# Side-chain changes in a minibinder against AvrPtoB

Target, the bacterial avirulence protein AvrPtoB: GPKLAALDPIASQFSQLRTISKADAESEELGFKDAADHHTDDVTHCLFGGELSLSNPDQQVIGLAGNPTDTSQPYSQEGNKDLAFMDMKKLAQFLAGKPEHPMTRETLNAENIAKYAFRIVP

Starting binder, 64 residues: SKRLMLEIKAYLDYYLLLIDPAIDDAIEQIKEGKESPEKVKERMLSTIINYIEEFIKNLKVKIA

The predicted pose of the binder on its target:
């Protein structure tokens, strides 16, 4: 039914997020380890469980900052360096149920997600 | 550490959020006469057990 469409209002915002390149995500600073490139016991896992792969066409990876960032600037080492990595679909499910940051509990919704979230691109 | 504790709590919160829609669906199936209450009970127990097993599996990865 139409319930699923109504529970996906934040998904349109994800296509507009600032991005982090694969190279930057895999830097010493961020430490992302793509499941496509690494041994399974050494790969980065979603905050909500499961391995994360930048080459999986059914998965988009989000890096979520703990503090709000300046949306006029791309991600940089001068911004918040502590990112939590997660599957975009699972984050959308979480926020549909609780419109709050999963770790800080601050309000997090379609209006302010861009201040916290980056999309990791292959 | 504080970071790990926050991650575990967020992960738990996520799995608890999955249970509510599963319960709503089970109630609707009974109301619509599509499943017997006995079959719904069996499916719900299996679903909850699977969520708990996934939670434990991923928790072990986080603390290893």
């Amino acid at each position: 039914g139409p319930k699923l469409a109504a529970l996906d209002p934040i998904a349109s915002q994800f296509s507009q997020l600032r991005t982090i390149s694969k190279a930057d995500a895999e830097s010493e600073e961020l430490g992302f380890k793509d499941a496509a490139d690494h041994h399974t016991d050494d790969v980065t896992h979603c905050l909500f469980g499961g391995e994360l792969s930048l080459s999986n066409p059914d998965q988009q990876v989000i890096g979520l900052a703990g503090n709000p960032t300046d949306t006029s600037q791309p991600y940089s080492q001068e911004g918040n360096k502590d990112l939590a990595f997660m599957d975009m679909k699972k984050l959308a499910q979480f926020l549909a149920g609780k419109p709050e940051h999963p770790m800080t509990r601050e309000t997090l919704n379609a209006e302010n997600i861009a201040k916290y979230a980056f999309r990791i691109v292959p | 550490s504080k970071r790990l504790m926050l991650e575990i709590k967020a992960y738990l919160d996520y799995y608890l959020l999955l249970i509510d829609p599963a319960i709503d669906d089970a109630i609707e199936q009974i109301k619509e006469g599509k499943e017997s209450p006995e079959k719904v009970k069996e499916r719900m127990l299996s679903t909850i057990i699977n969520y708990i097993e996934e939670f434990i599996k991923n928790l072990k990865v986080k603390i290893a």

The site on the target combined hydrophobic loop residues (L47, F48, P102, M103) with a helix bearing K90, Q93, F94 and G97. The target's K3, K98 and R105 added positive charge. The binder's first helix covered most of this surface, while its second met the target loop from H45 to G50. Nothing was measured in a lab: structures were predicted, and each effect was judged from the modelled interface.

## P21D

Binder P21, in the first helix, had no consistent contact with the target. Per the model, binding after P21D moved sharply upward, and the change was kept. D21 lay against target K3, and binder D25 gained a hydrogen bond to the backbone of target G1. An acid probably suited this positively charged end of the target, and removing proline may also have relaxed the helix.

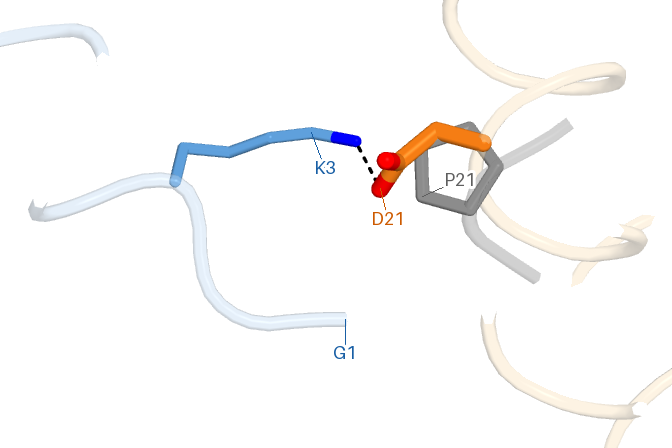
P21D beside target G1 and K3, with the old side chain gray, the new one orange and target residues blue. Here and below, any dashes link polar atoms that lie close in one sampled model; a bond that most other predictions lack is treated as absent in the text.

## D13H/L17Y

Binder D13 touched target F94 and formed salt bridges with K98 and R105, while binder L17 rested on target F94 and G97. The pair of changes seemed to hurt predicted binding badly and was dropped. The model could not place the binder reliably. Lost charge pairing or crowding by tyrosine could each have been responsible.

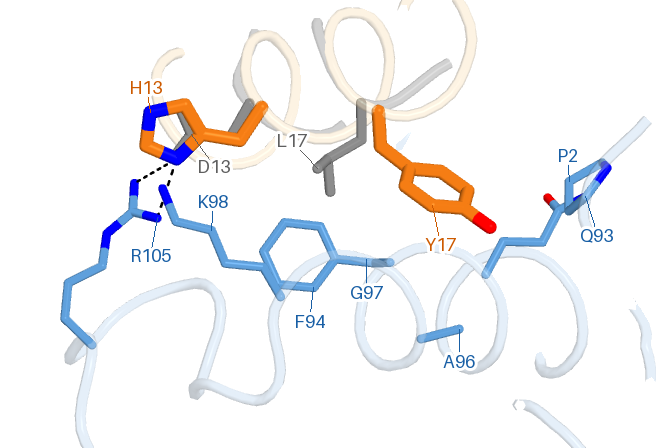
D13H/L17Y with target F94, G97, K98 and R105.

## E7A

Binder E7 lay against target L47 and M103. Variant E7A showed essentially no change in predicted affinity and was not kept. Alanine still reached M103 but lost L47, suggesting that the longer side chain contributed little overall.

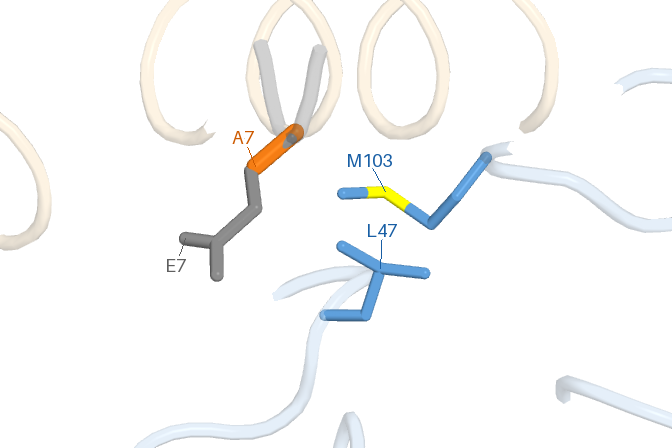
E7A with target L47 and M103.

## D21N/N58M

Binder D21 touched target K3, and N58, on the binder's second helix, touched target G49. Modelled binding after D21N/N58M fell relative to the best design so far, so neither change stayed. N21 only grazed target Q93, M58 moved to target H45, and binder D25 lost its hydrogen bond to target G1. Removing a charge near K3 was a plausible cost, but could not be separated from the effect of methionine.

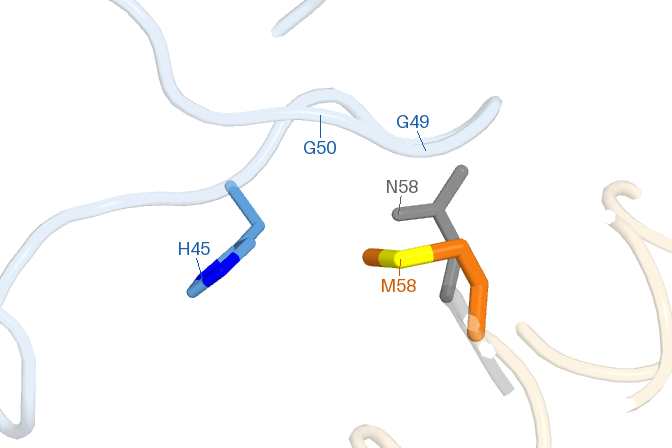
N58M with target H45, G49 and G50.

## Y14F

Binder Y14 sat among target F48, K90 and F94 and hydrogen-bonded to Q93. The Y14F change seemed to do little to predicted binding, and tyrosine stayed. Phenylalanine preserved the ring contacts, while the bond to Q93 disappeared, as did that between binder D25 and target G1. Neither bond appeared essential.

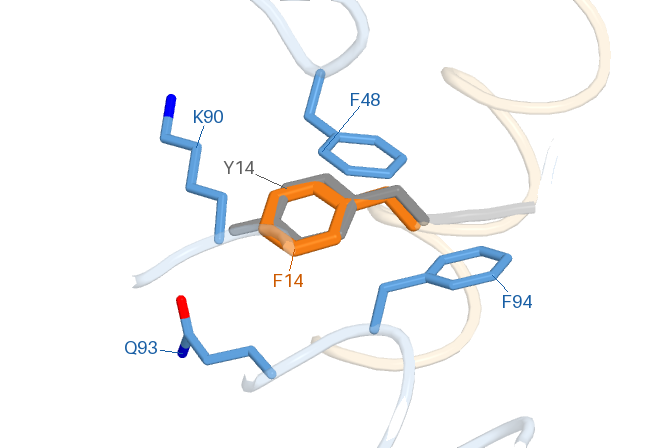
Y14F with target F48, K90, Q93 and F94.

## E7M/A10L

Binder E7 contacted target L47 and M103, and binder A10 nestled against target L47 and P102. Variant E7M/A10L showed a large loss in predicted affinity and was discarded. No dependable binding geometry emerged. Leucine may have been too large for the space around alanine, although methionine could also have contributed.

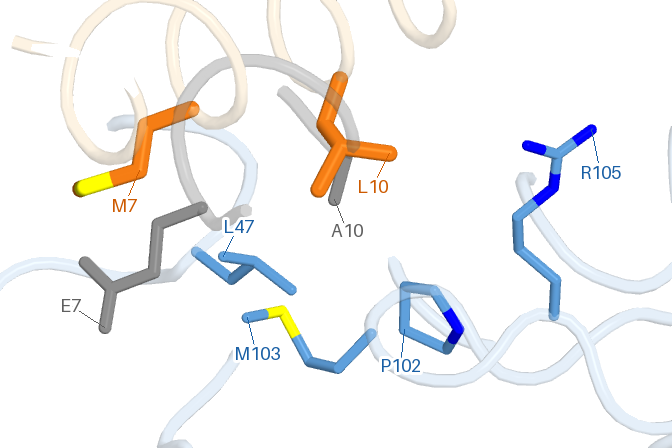
E7M/A10L with target L47, P102, M103 and R105.

## K9R/L17V

Binder K9 sat near the like charge of target R105, and binder L17 touched target F94 and G97. Per the model, binding after K9R/L17V moved upward, and both changes were carried forward. R9 remained near R105 but now packed against it and hydrogen-bonded to the backbone of target M103. V17 kept leucine's contacts. Arginine's added interactions offered a likely explanation, though neither change was tested alone.

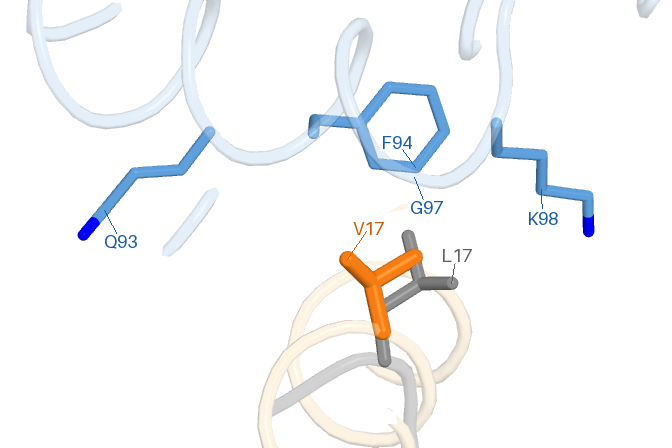
L17V with target Q93, F94, G97 and K98.

## D13F

Binder D13 paired with target K98 and R105, touched F94 and lay near the like charge of E100. The D13F change seemed to hurt predicted binding and was dropped. Phenylalanine contacted F94, K98 and R105 without the salt bridges, and binder V17 lost contact with F94. The added packing apparently did not make up for the missing charge.

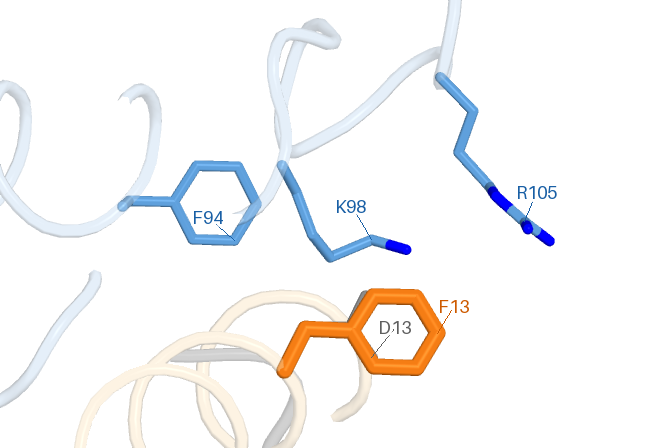
D13F with target F94, K98 and R105.

## Y14F alongside R9 and V17

Y14F was tried again on the updated binder, where Y14 still met target F48, K90 and F94 and bonded to Q93. Predicted affinity was about unchanged, and tyrosine was retained. The ring contacts again survived without the hydrogen bond, suggesting that the hydroxyl was dispensable.

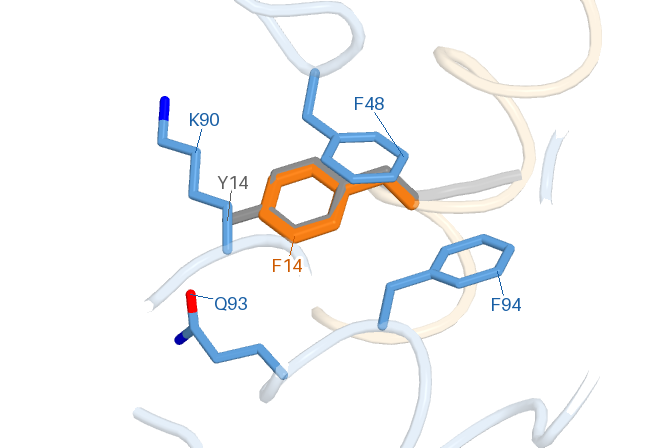
Y14F in the updated binder, with target F48, K90, Q93 and F94.

## Y14I

This change put a branched aliphatic side chain in place of the binder ring that lay among target F48, K90 and F94. Modelled binding after Y14I fell steeply, and the change was rejected. Isoleucine touched those same residues, but the bond to target Q93 was gone and binder V17 lost F94. Since phenylalanine had managed without that bond, the likely cost was the broad, flat aromatic surface.

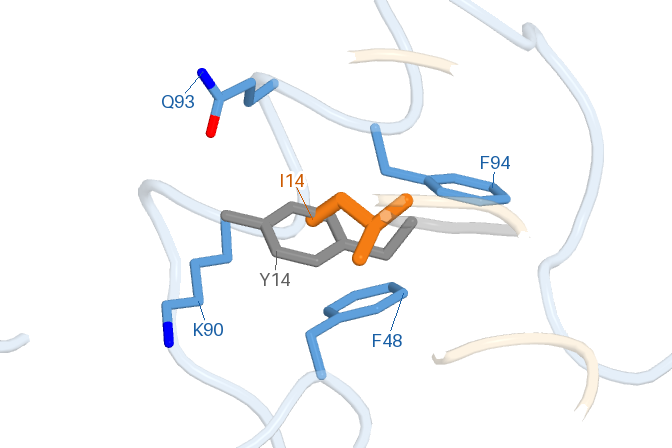
Y14I with target F48, K90, Q93 and F94.

## V17I

Binder V17 rested on target F94 and G97. The V17I change seemed to make no real difference to predicted binding, so valine stayed. Isoleucine kept both contacts and also reached target K98. A compact hydrophobic side chain was apparently enough here.

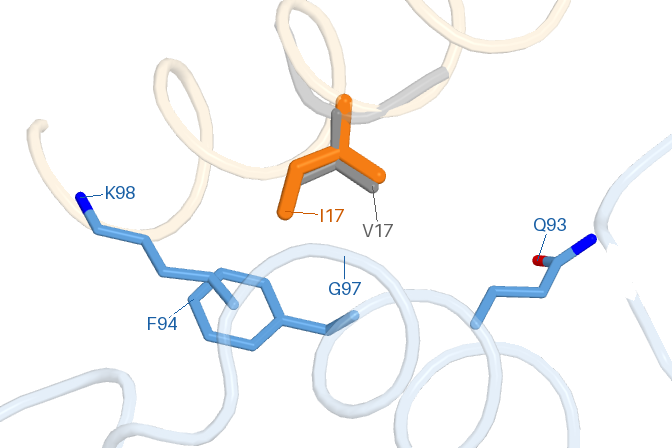
V17I with target Q93, F94, G97 and K98.

## L18E

Binder L18 made only glancing contact with target Q93. Variant L18E showed a large loss in computed affinity and was discarded. Glutamate also just brushed Q93, while a salt bridge between binder D24 and target K3 disappeared. The local contacts did not explain so large a loss; leucine may have helped hold this part of the binder in shape.

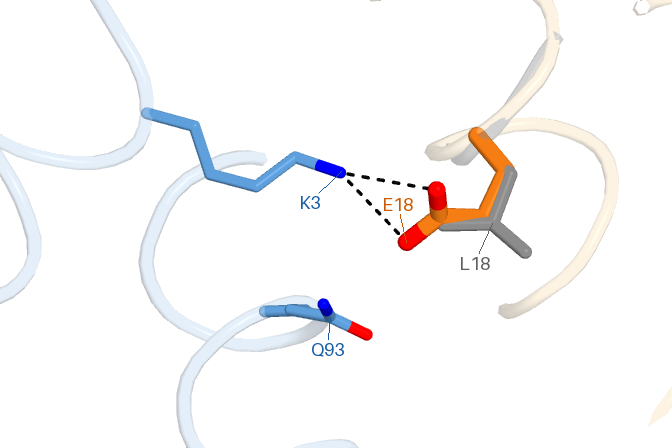
L18E with target K3 and Q93.

## D24W

Binder D24 formed a salt bridge with target K3. Per the model, binding after D24W moved neither up nor down appreciably, and aspartate stayed. Tryptophan found no lasting target contact. The bridge therefore looked expendable, and its loss alone was unlikely to explain L18E.

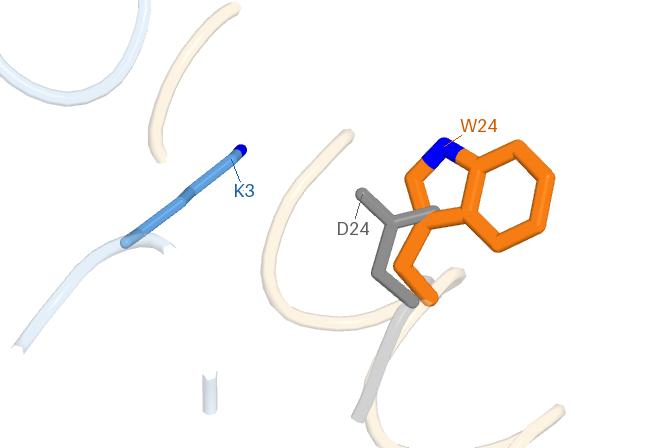
D24W with target K3.

## R9N/A10M

Binder R9 engaged target R105 and the M103 backbone, while binder A10 sat against target L47 and P102. The R9N/A10M changes seemed to hurt predicted binding severely and were dropped. The binder's placement became uncertain. Crowding at position 10 would fit both this result and E7M/A10L, but arginine was also removed here.

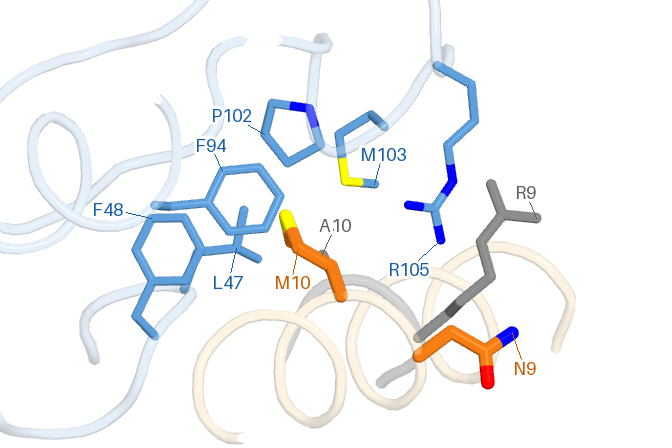
R9N/A10M with target L47, P102, M103 and R105.

## E7F/V17Y

Binder E7 touched target L47 and M103, and binder V17 touched target F94 and G97. Variant E7F/V17Y suffered a large loss in predicted affinity and was set aside. It gave no trustworthy complex to inspect. As in D13H/L17Y, tyrosine may have been too bulky against the target helix at G97, though phenylalanine at position 7 could also have interfered.

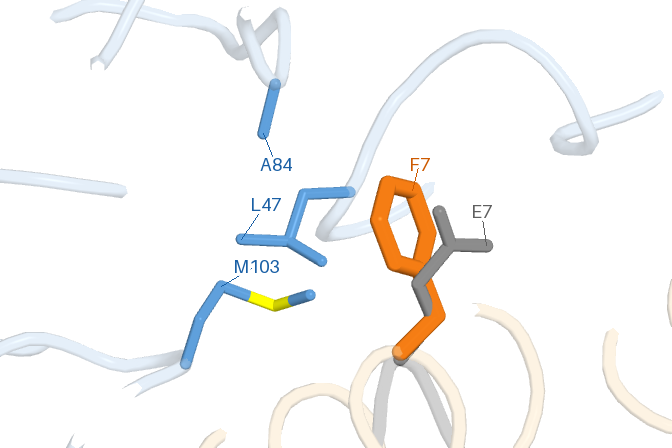
E7F with target L47, A84 and M103.

## Y11T

Binder Y11 lay against target F48 and G49. Modelled binding after Y11T rose above the best design so far, and the change was kept. Threonine retained the F48 contact and hydrogen-bonded to the backbone of target L47. Binder D13 also no longer sat close to target E100. The short side chain probably placed its hydroxyl where tyrosine's could not go, beside the loop backbone.

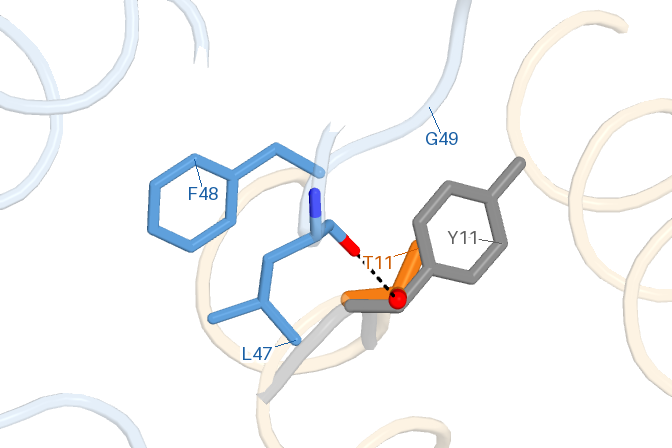
Y11T with target L47, F48 and G49.

## D13R

Binder D13 still touched target F94 and bridged to K98 and R105. The D13R change seemed to hurt predicted binding greatly and was rejected. Arginine kept F94 and gained a salt bridge to target E100 and a hydrogen bond to the P102 backbone. However, it gave up both original bridges and brought positive charge near R105. Together with D13F, this pointed to a preference for an acid.

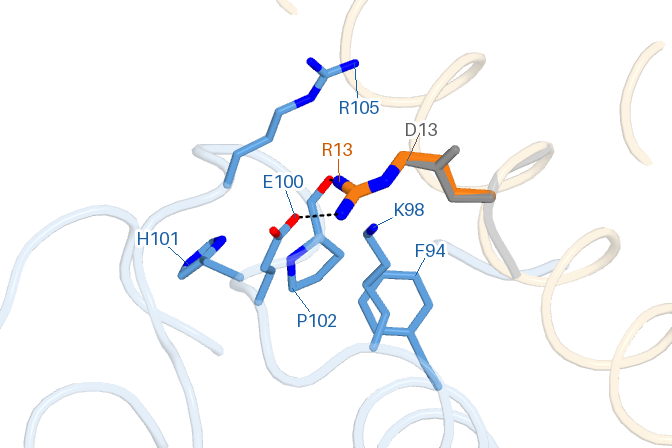
D13R with target F94, K98, E100, P102 and R105.

## K9R/Y11T/L17V/P21D

The best design overall carried K9R/Y11T/L17V/P21D. It was predicted to bind far better than the start, with a confidently modelled interface.

Final sequence: SKRLMLEIRATLDYYLVLIDDAIDDAIEQIKEGKESPEKVKERMLSTIINYIEEFIKNLKVKIA

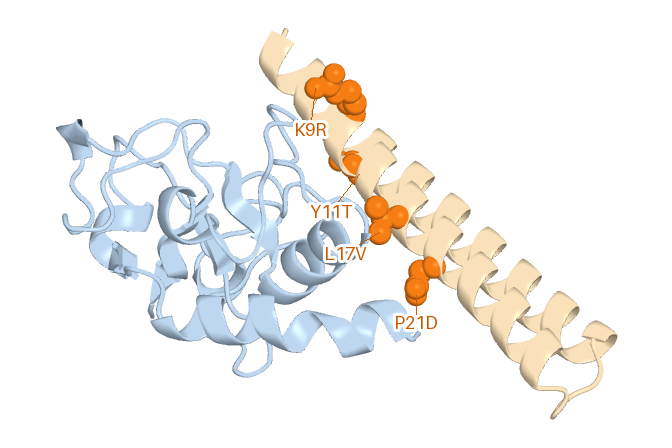
The final complex, with the target pale blue, the binder pale orange and side chains that differ from the start as orange spheres.

The predictions favored an interface carried by the binder's first helix, with an acid at position 13 facing target K98 and R105, and an aromatic ring at 14 against target F48 and F94. They also favored threonine at 11 for the target's L47 backbone, aspartate at 21 near target K3, and leucine over glutamate at 18. Evidence from paired changes supported arginine at 9, a small residue at 10 and a compact aliphatic residue at 17, where valine and isoleucine were about equal.

The binder's E7 side chain, Y14 hydroxyl and D24 salt bridge could each be given up at little predicted cost. The changes to avoid, by these predictions, were removing or reversing the charge at 13, losing the ring at 14 and putting an acid at 18. Less certainly, bulky replacements at 7, 10 and 17 were also disfavored.